User: A tryptophan sits in a loop of the bacterial ribosomal silencing factor RsfS, at the site this nanobody is modelled to cover. What surrounds it?
Target, from a Bacteroidota bacterium: MSKRAAPAKTALPTAERLALVQEVLASKKVEDILSLDLRSLGYLLCDYFVIGTAESDRQAQAAVDGILTRLKEVEGPLDSYRVEGYEVGQWILLDLGDIIVHVQQPEVRRYYRLEELWGDAKQYPYA
Starting nanobody: QVQLVESGGGLVQAGGSLRLSCAASGFTSNIWAAHWYRQAPGKEREWVAAISPSGSSTHYADSVKGRFTISRDNAKNTVYLQMNSLKPEDTAVYYCNVLAFSREDLLLDYWGQGTQVTVSA

Reply: That is the target's W118, with L117 and D120 nearby and a stretch of strands carrying F49, W91 and L93. All structures and binding effects here come from computation, not laboratory measurement. Numbering is sequential along each chain, and mutation positions always refer to the nanobody. Each design is compared with the parent sequence, the best so far.

User: Do I to V at position 51, L to I at 99 and L to E at 106 make it a weaker binder?

Reply: Yes, it is predicted to be far weaker, with no reliable placement. In the parent sequence, I51 grazes the target's L117, L99 meets its Y112 and L117, and L106 lies against its E84, L93 and D95. Glutamate beside those acids may be repelled, though the mutations are not tested separately.

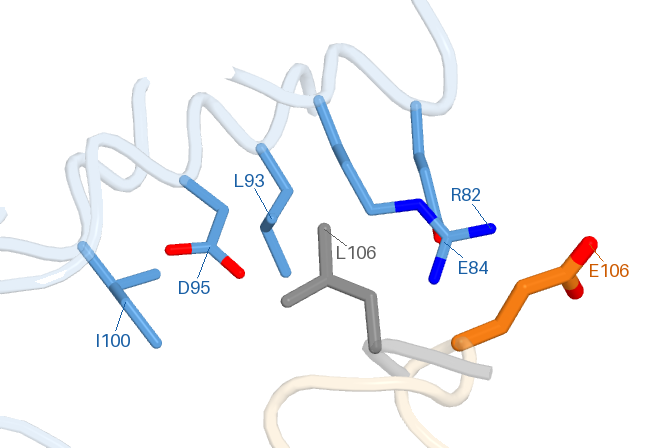
L to E at 106 near the target's E84, L93 and D95, with the old side chain gray, the new orange and target residues blue. These views use one predicted model apiece and draw its polar contacts as dashes; a bond that most other predictions lack is treated as absent in the text.

User: Do S to A at position 102 and D to Y at 109 improve recognition of the target?

Reply: No, predicted recognition worsens sharply, and no dependable complex emerges. The nanobody's S102 only brushes the target, but its D109 hydrogen-bonds to the target's Y112. A bulky ring may be unable to preserve that bond.

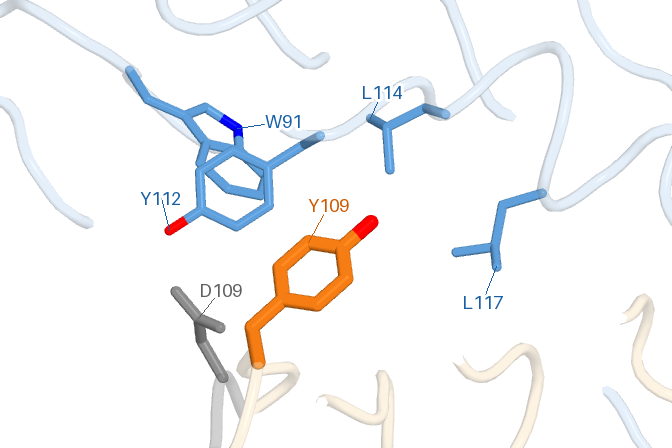
D to Y at 109, with the target's W91, Y112 and L114.

User: Is the variant with S to F at position 52 and D to Y at 109 a stronger binder?

Reply: No, it is computed to be much weaker, and its position is uncertain. Phenylalanine cannot supply the hydrogen bond from CDR2's S52 to the target's D120. Both designs with tyrosine at 109 fare badly, which casts suspicion on it without isolating it.

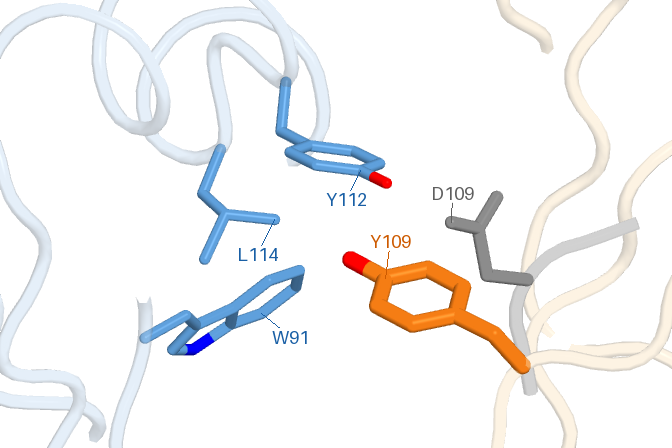
D to Y at 109 beside the target's W91, Y112 and L114.

User: Do I to V at position 31, P to W at 53 and L to W at 99 weaken binding?

Reply: Yes, greatly in the prediction, which settles on no clear arrangement. The parent's I31 and P53 rest against the target's W118, and its L99 against L117. Two added tryptophans could crowd that area.

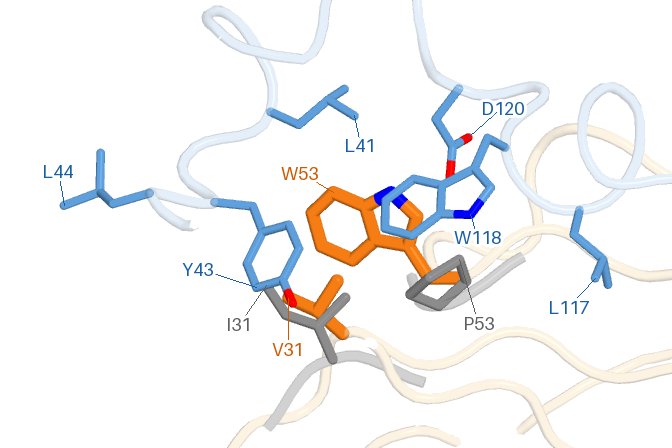
P to W at 53 and I to V at 31, near the target's Y43 and W118.

User: Do F to L at position 101 and D to R at 105 confer better recognition?

Reply: No, modelled recognition worsens. CDR3's F101 nestles among the target's F49, W91, L93, H102, L114 and W118. Leucine keeps F49 and W118 and reaches L45, but loses the rest. Position 105 hardly engages the target with either charge, so the missing ring is the likelier cause.

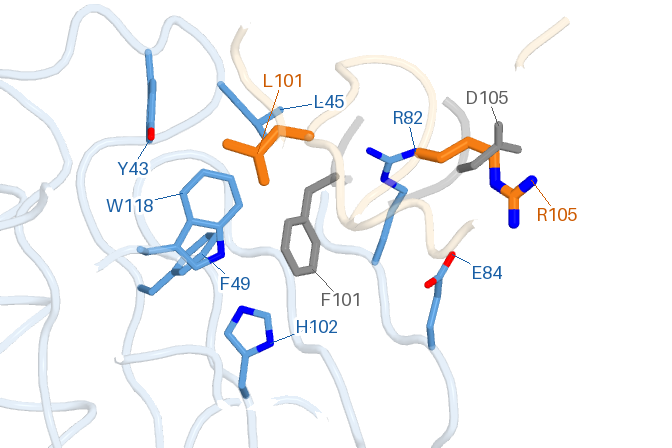
F to L at 101 and D to R at 105, with the target's F49, R82 and W118.

User: Does the design with S to K at position 52, F to L at 101 and E to K at 104 bind more strongly?

Reply: No, it is expected to bind far more weakly, with no trustworthy fit. The ring at 101 is gone again, and lysines replace residues that hydrogen-bond to the target's D120 and R82. The parent's E104 uses its backbone for that, but lysine might bring positive charge too near R82.

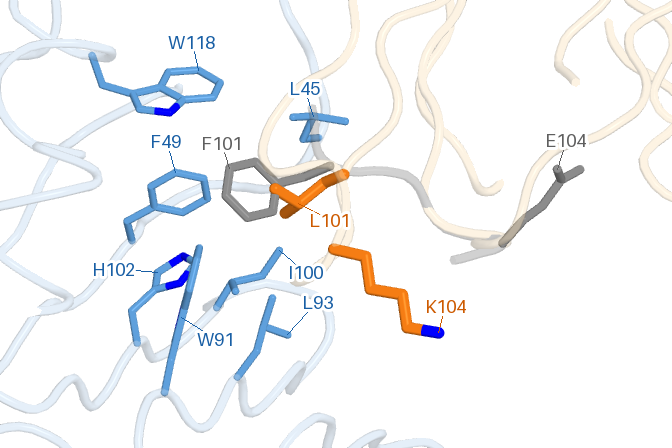
F to L at 101 and E to K at 104, with the target's F49, W91 and W118.

User: Do L to Y at position 99 and F to S at 101 make a weaker binder?

Reply: Yes, a far weaker one by prediction. Serine only grazes the target's L45. Tyrosine reaches W91, L114 and W118, former partners of F101, but gives up Y112 and L117. The nanobody's R103 gains the target's G97, while E104 loses its backbone bond to R82. A nearby ring apparently cannot stand in for F101.

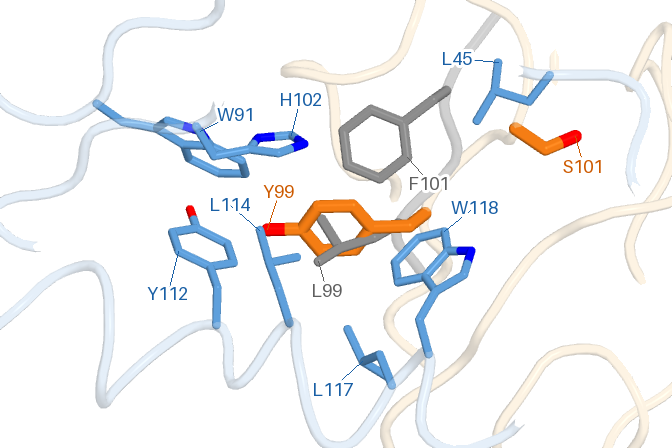
F to S at 101 and L to Y at 99, with the target's W91, L114 and W118.

User: Do P to T at position 53, R to D at 103 and L to P at 106 improve recognition?

Reply: No, computed recognition falls steeply, leaving the complex unresolved. The parent's P53 touches the target's W118, and its R103 leans on L45 and bonds to that residue's backbone. Aspartate lacks arginine's reach, and proline at 106 could distort CDR3 where it crosses the target's strands.

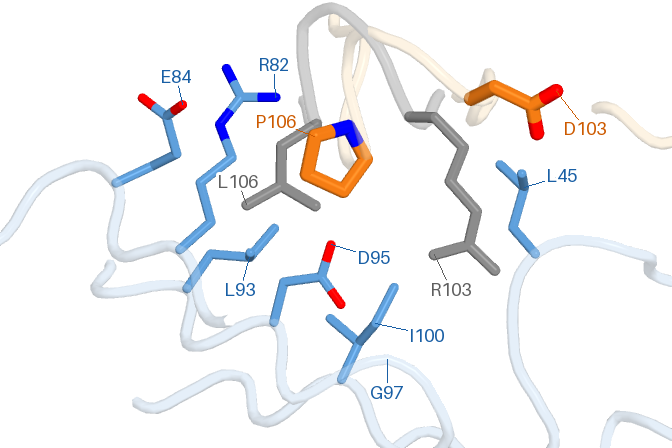
L to P at 106 and R to D at 103, near the target's L45, R82 and E84.

User: Is the variant with I to T at position 31 and P to F at 53 a stronger binder?

Reply: Yes, it is predicted to be stronger and becomes the parent sequence. Threonine keeps the target's Y43 but releases W118. Phenylalanine spans L41, Y43 and W118, where proline meets only W118, and the nanobody's L99 now reaches W118 too. Broader hydrophobic contact may help, although the credit belongs to the pair.

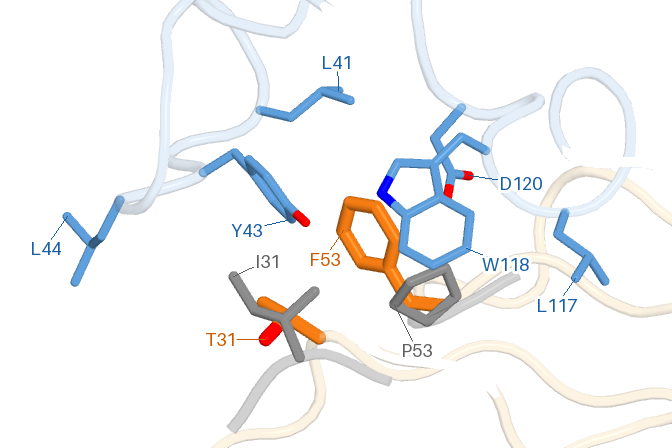
P to F at 53 and I to T at 31, with the target's L41, Y43 and W118.

User: Do A to Y at position 50, L to I at 99 and L to N at 106 weaken binding?

Reply: Yes, modelled binding is far weaker, with no credible placement. The parent's small A50 skims the target's L117, so tyrosine may lack room. Isoleucine reshapes the neighboring contact at 99, and asparagine offers a polar group where leucine meets the target's L93.

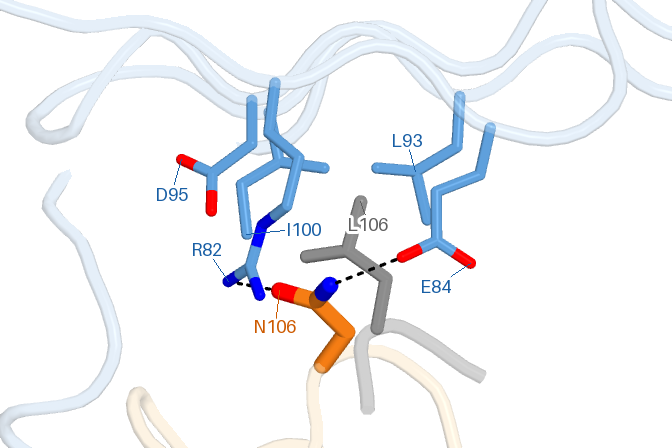
L to N at 106, with the target's E84, L93 and D95.

User: Do S to H at position 54 and G to V at 55 improve recognition?

Reply: No, predicted recognition is about the same, and the parent sequence stays. Histidine loses serine's side-chain bond to the target's D120 but keeps the backbone bond and touches L41. Valine adds a backbone bond to D120. The nanobody's S57 bonds to D120 in place of S56, and F53 gains a backbone bond to the target's L117. These trades seem to balance.

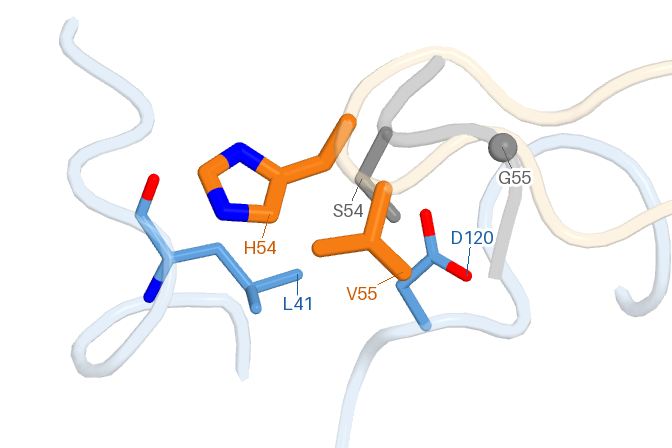
S to H at 54 and G to V at 55, beside the target's L41 and D120.

User: Is the variant with F to T at position 53 and S to P at 54 stronger?

Reply: No, it is computed to bind more weakly. Threonine gives up the ring's contact with the target's L41 and W118 and scarcely reaches Y43. Proline has neither a hydroxyl nor a backbone NH, and the bonds from 54 to the target's D120 vanish. A new backbone bond from the nanobody's S102 to R82 apparently cannot compensate.

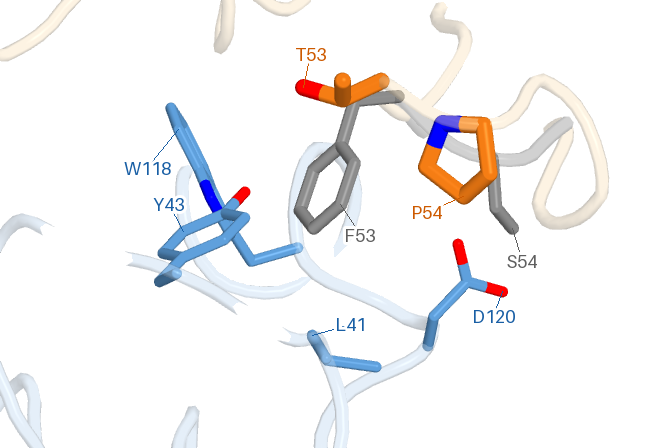
F to T at 53 and S to P at 54, with the target's Y43, W118 and D120.

User: Do T to S at position 31, S to R at 52 and L to P at 107 make a weaker binder?

Reply: Yes, much weaker in the model. Arginine forms a salt bridge with the target's D120 and contacts L117 and W118, but the nanobody shifts. Its residue 31 moves from the target's Y43 to L45, F53 leaves L41 and Y43, and proline loses leucine's hold on W91. An attractive charge pair does not ensure a better fit overall.

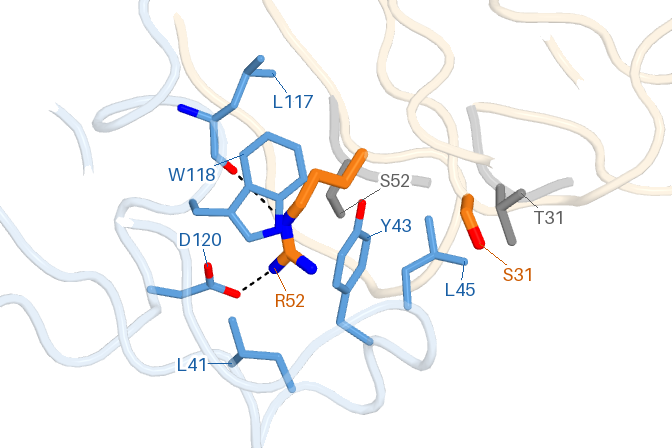
S to R at 52 and T to S at 31, with the old binder laid onto the new pose near the target's Y43 and D120.

User: Do S to D at position 54, L to S at 106 and D to Q at 109 confer improved recognition?

Reply: No, expected recognition is far worse, and the placement is unclear. Aspartate at 54 could repel the target's D120, serine offers little surface to its L93, and glutamine may disturb the bond to its Y112.

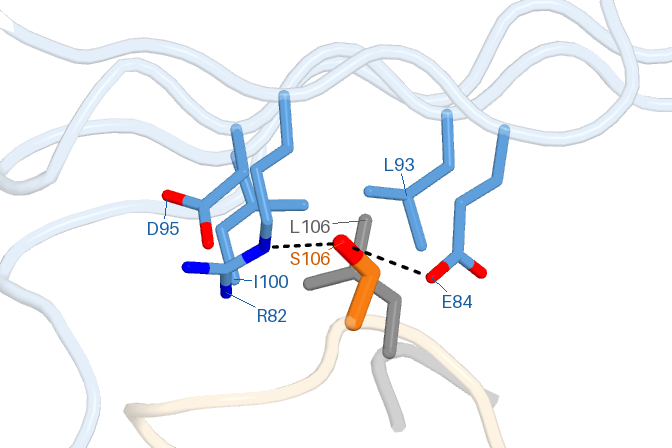
L to S at 106, near the target's E84, L93 and D95.

User: Do T to S at position 31, S to N at 52 and F to L at 101 give a stronger binder?

Reply: No, a far weaker one is predicted, without a convincing complex. The parent's contacts with the target's Y43 and D120 may suffer, and leucine at 101 again accompanies a setback.

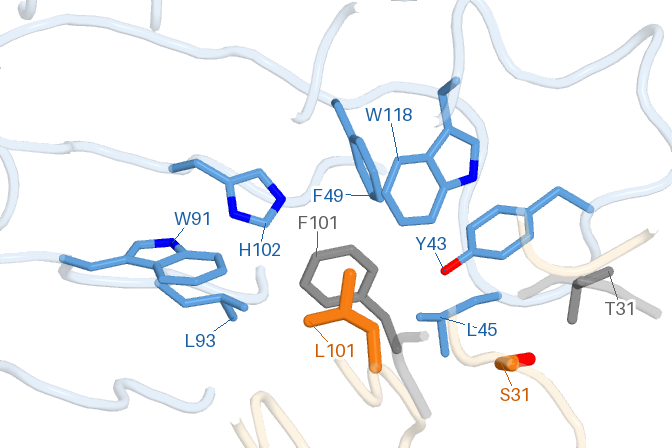
F to L at 101 and T to S at 31, with the target's Y43, F49 and W118.

User: Do A to Y at position 50, F to L at 101 and L to H at 107 weaken binding?

Reply: Yes, computed binding drops greatly, and no arrangement is reliable. Possible crowding at the target's L117 comes with the lost ring at 101 and a more polar neighbor for its W91. Their shares cannot be separated.

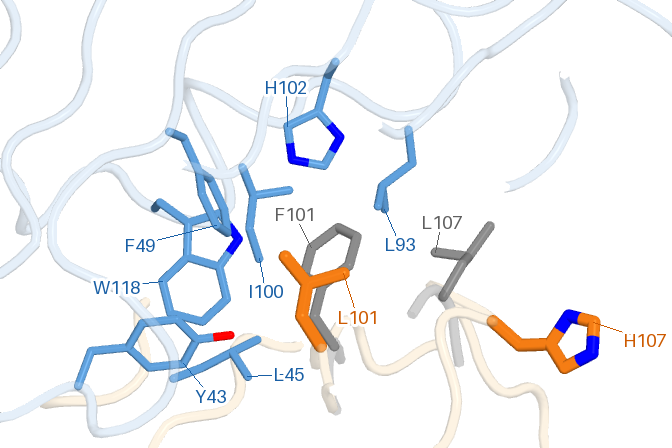
F to L at 101 and L to H at 107, near the target's F49, L93 and W118.

User: Do A to G at position 33, F to P at 53 and S to G at 102 improve recognition?

Reply: Yes, predicted recognition improves, and these mutations are kept. G102 gains a backbone bond to the target's R82, perhaps through glycine's flexibility. The nanobody's L106 also reaches R82, and its H59 bonds to the target's E116 backbone. Yet G33 loosens contact with L117 and W118, P53 gives up L41 and Y43, and the nanobody's D105 nears the like-charged E84. The contacts do not fully explain the gain.

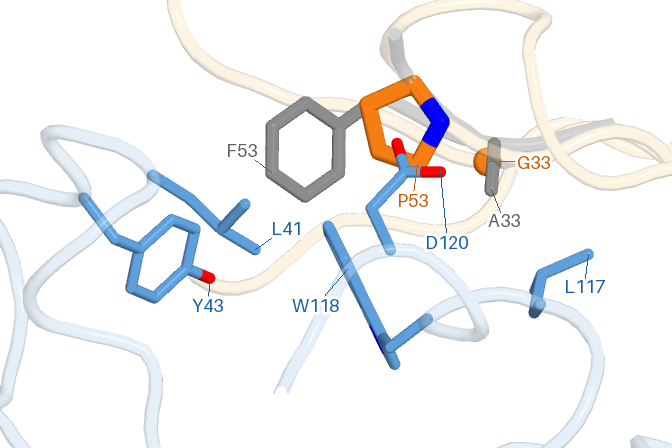
F to P at 53 and A to G at 33, with the target's Y43, L117 and W118.

User: Which design is best overall, and what does this target want?

Reply: The best carries T31, G33 and G102, with proline restored at 53. It is predicted to outperform the start, with moderate confidence in its interface.
Its sequence: QVQLVESGGGLVQAGGSLRLSCAASGFTSNTWGAHWYRQAPGKEREWVAAISPSGSSTHYADSVKGRFTISRDNAKNTVYLQMNSLKPEDTAVYYCNVLAFGREDLLLDYWGQGTQVTVSA

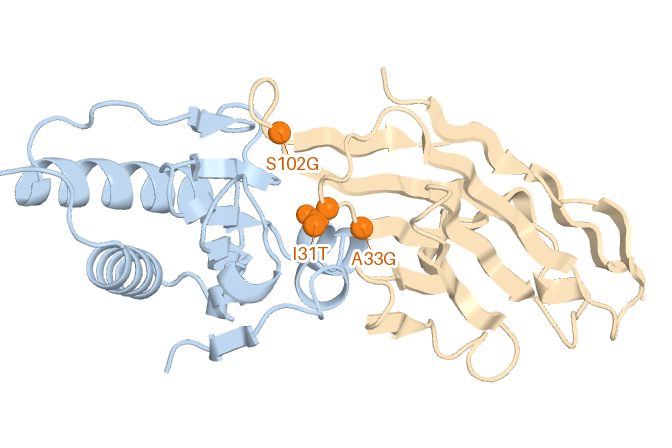
The final complex, with the target pale blue, the binder pale orange and side chains that differ from the start as orange spheres.

The predictions favor phenylalanine at 101, among the target's F49, W91, L93, H102 and W118; every design replacing it does worse. They favor leucines at 99, 106 and 107 over the neighboring hydrophobic surface, aspartate at 109 for the target's Y112, and serine at 52 for its D120. CDR3's backbone bonds to the target's R82 and E84, while the nanobody's H35, Y37 and W111 hold the target's Y111 and Y112, though these anchors go unmutated.

Position 53 accommodates proline or phenylalanine, and 54 and 55 tolerate some change when bonds to the target's D120 survive. Designs with bulk at 50, 52 or 99, polar residues at 106, or proline at 54, 106 or 107 are disfavored. Because mutations always come in groups, these preferences remain inferences.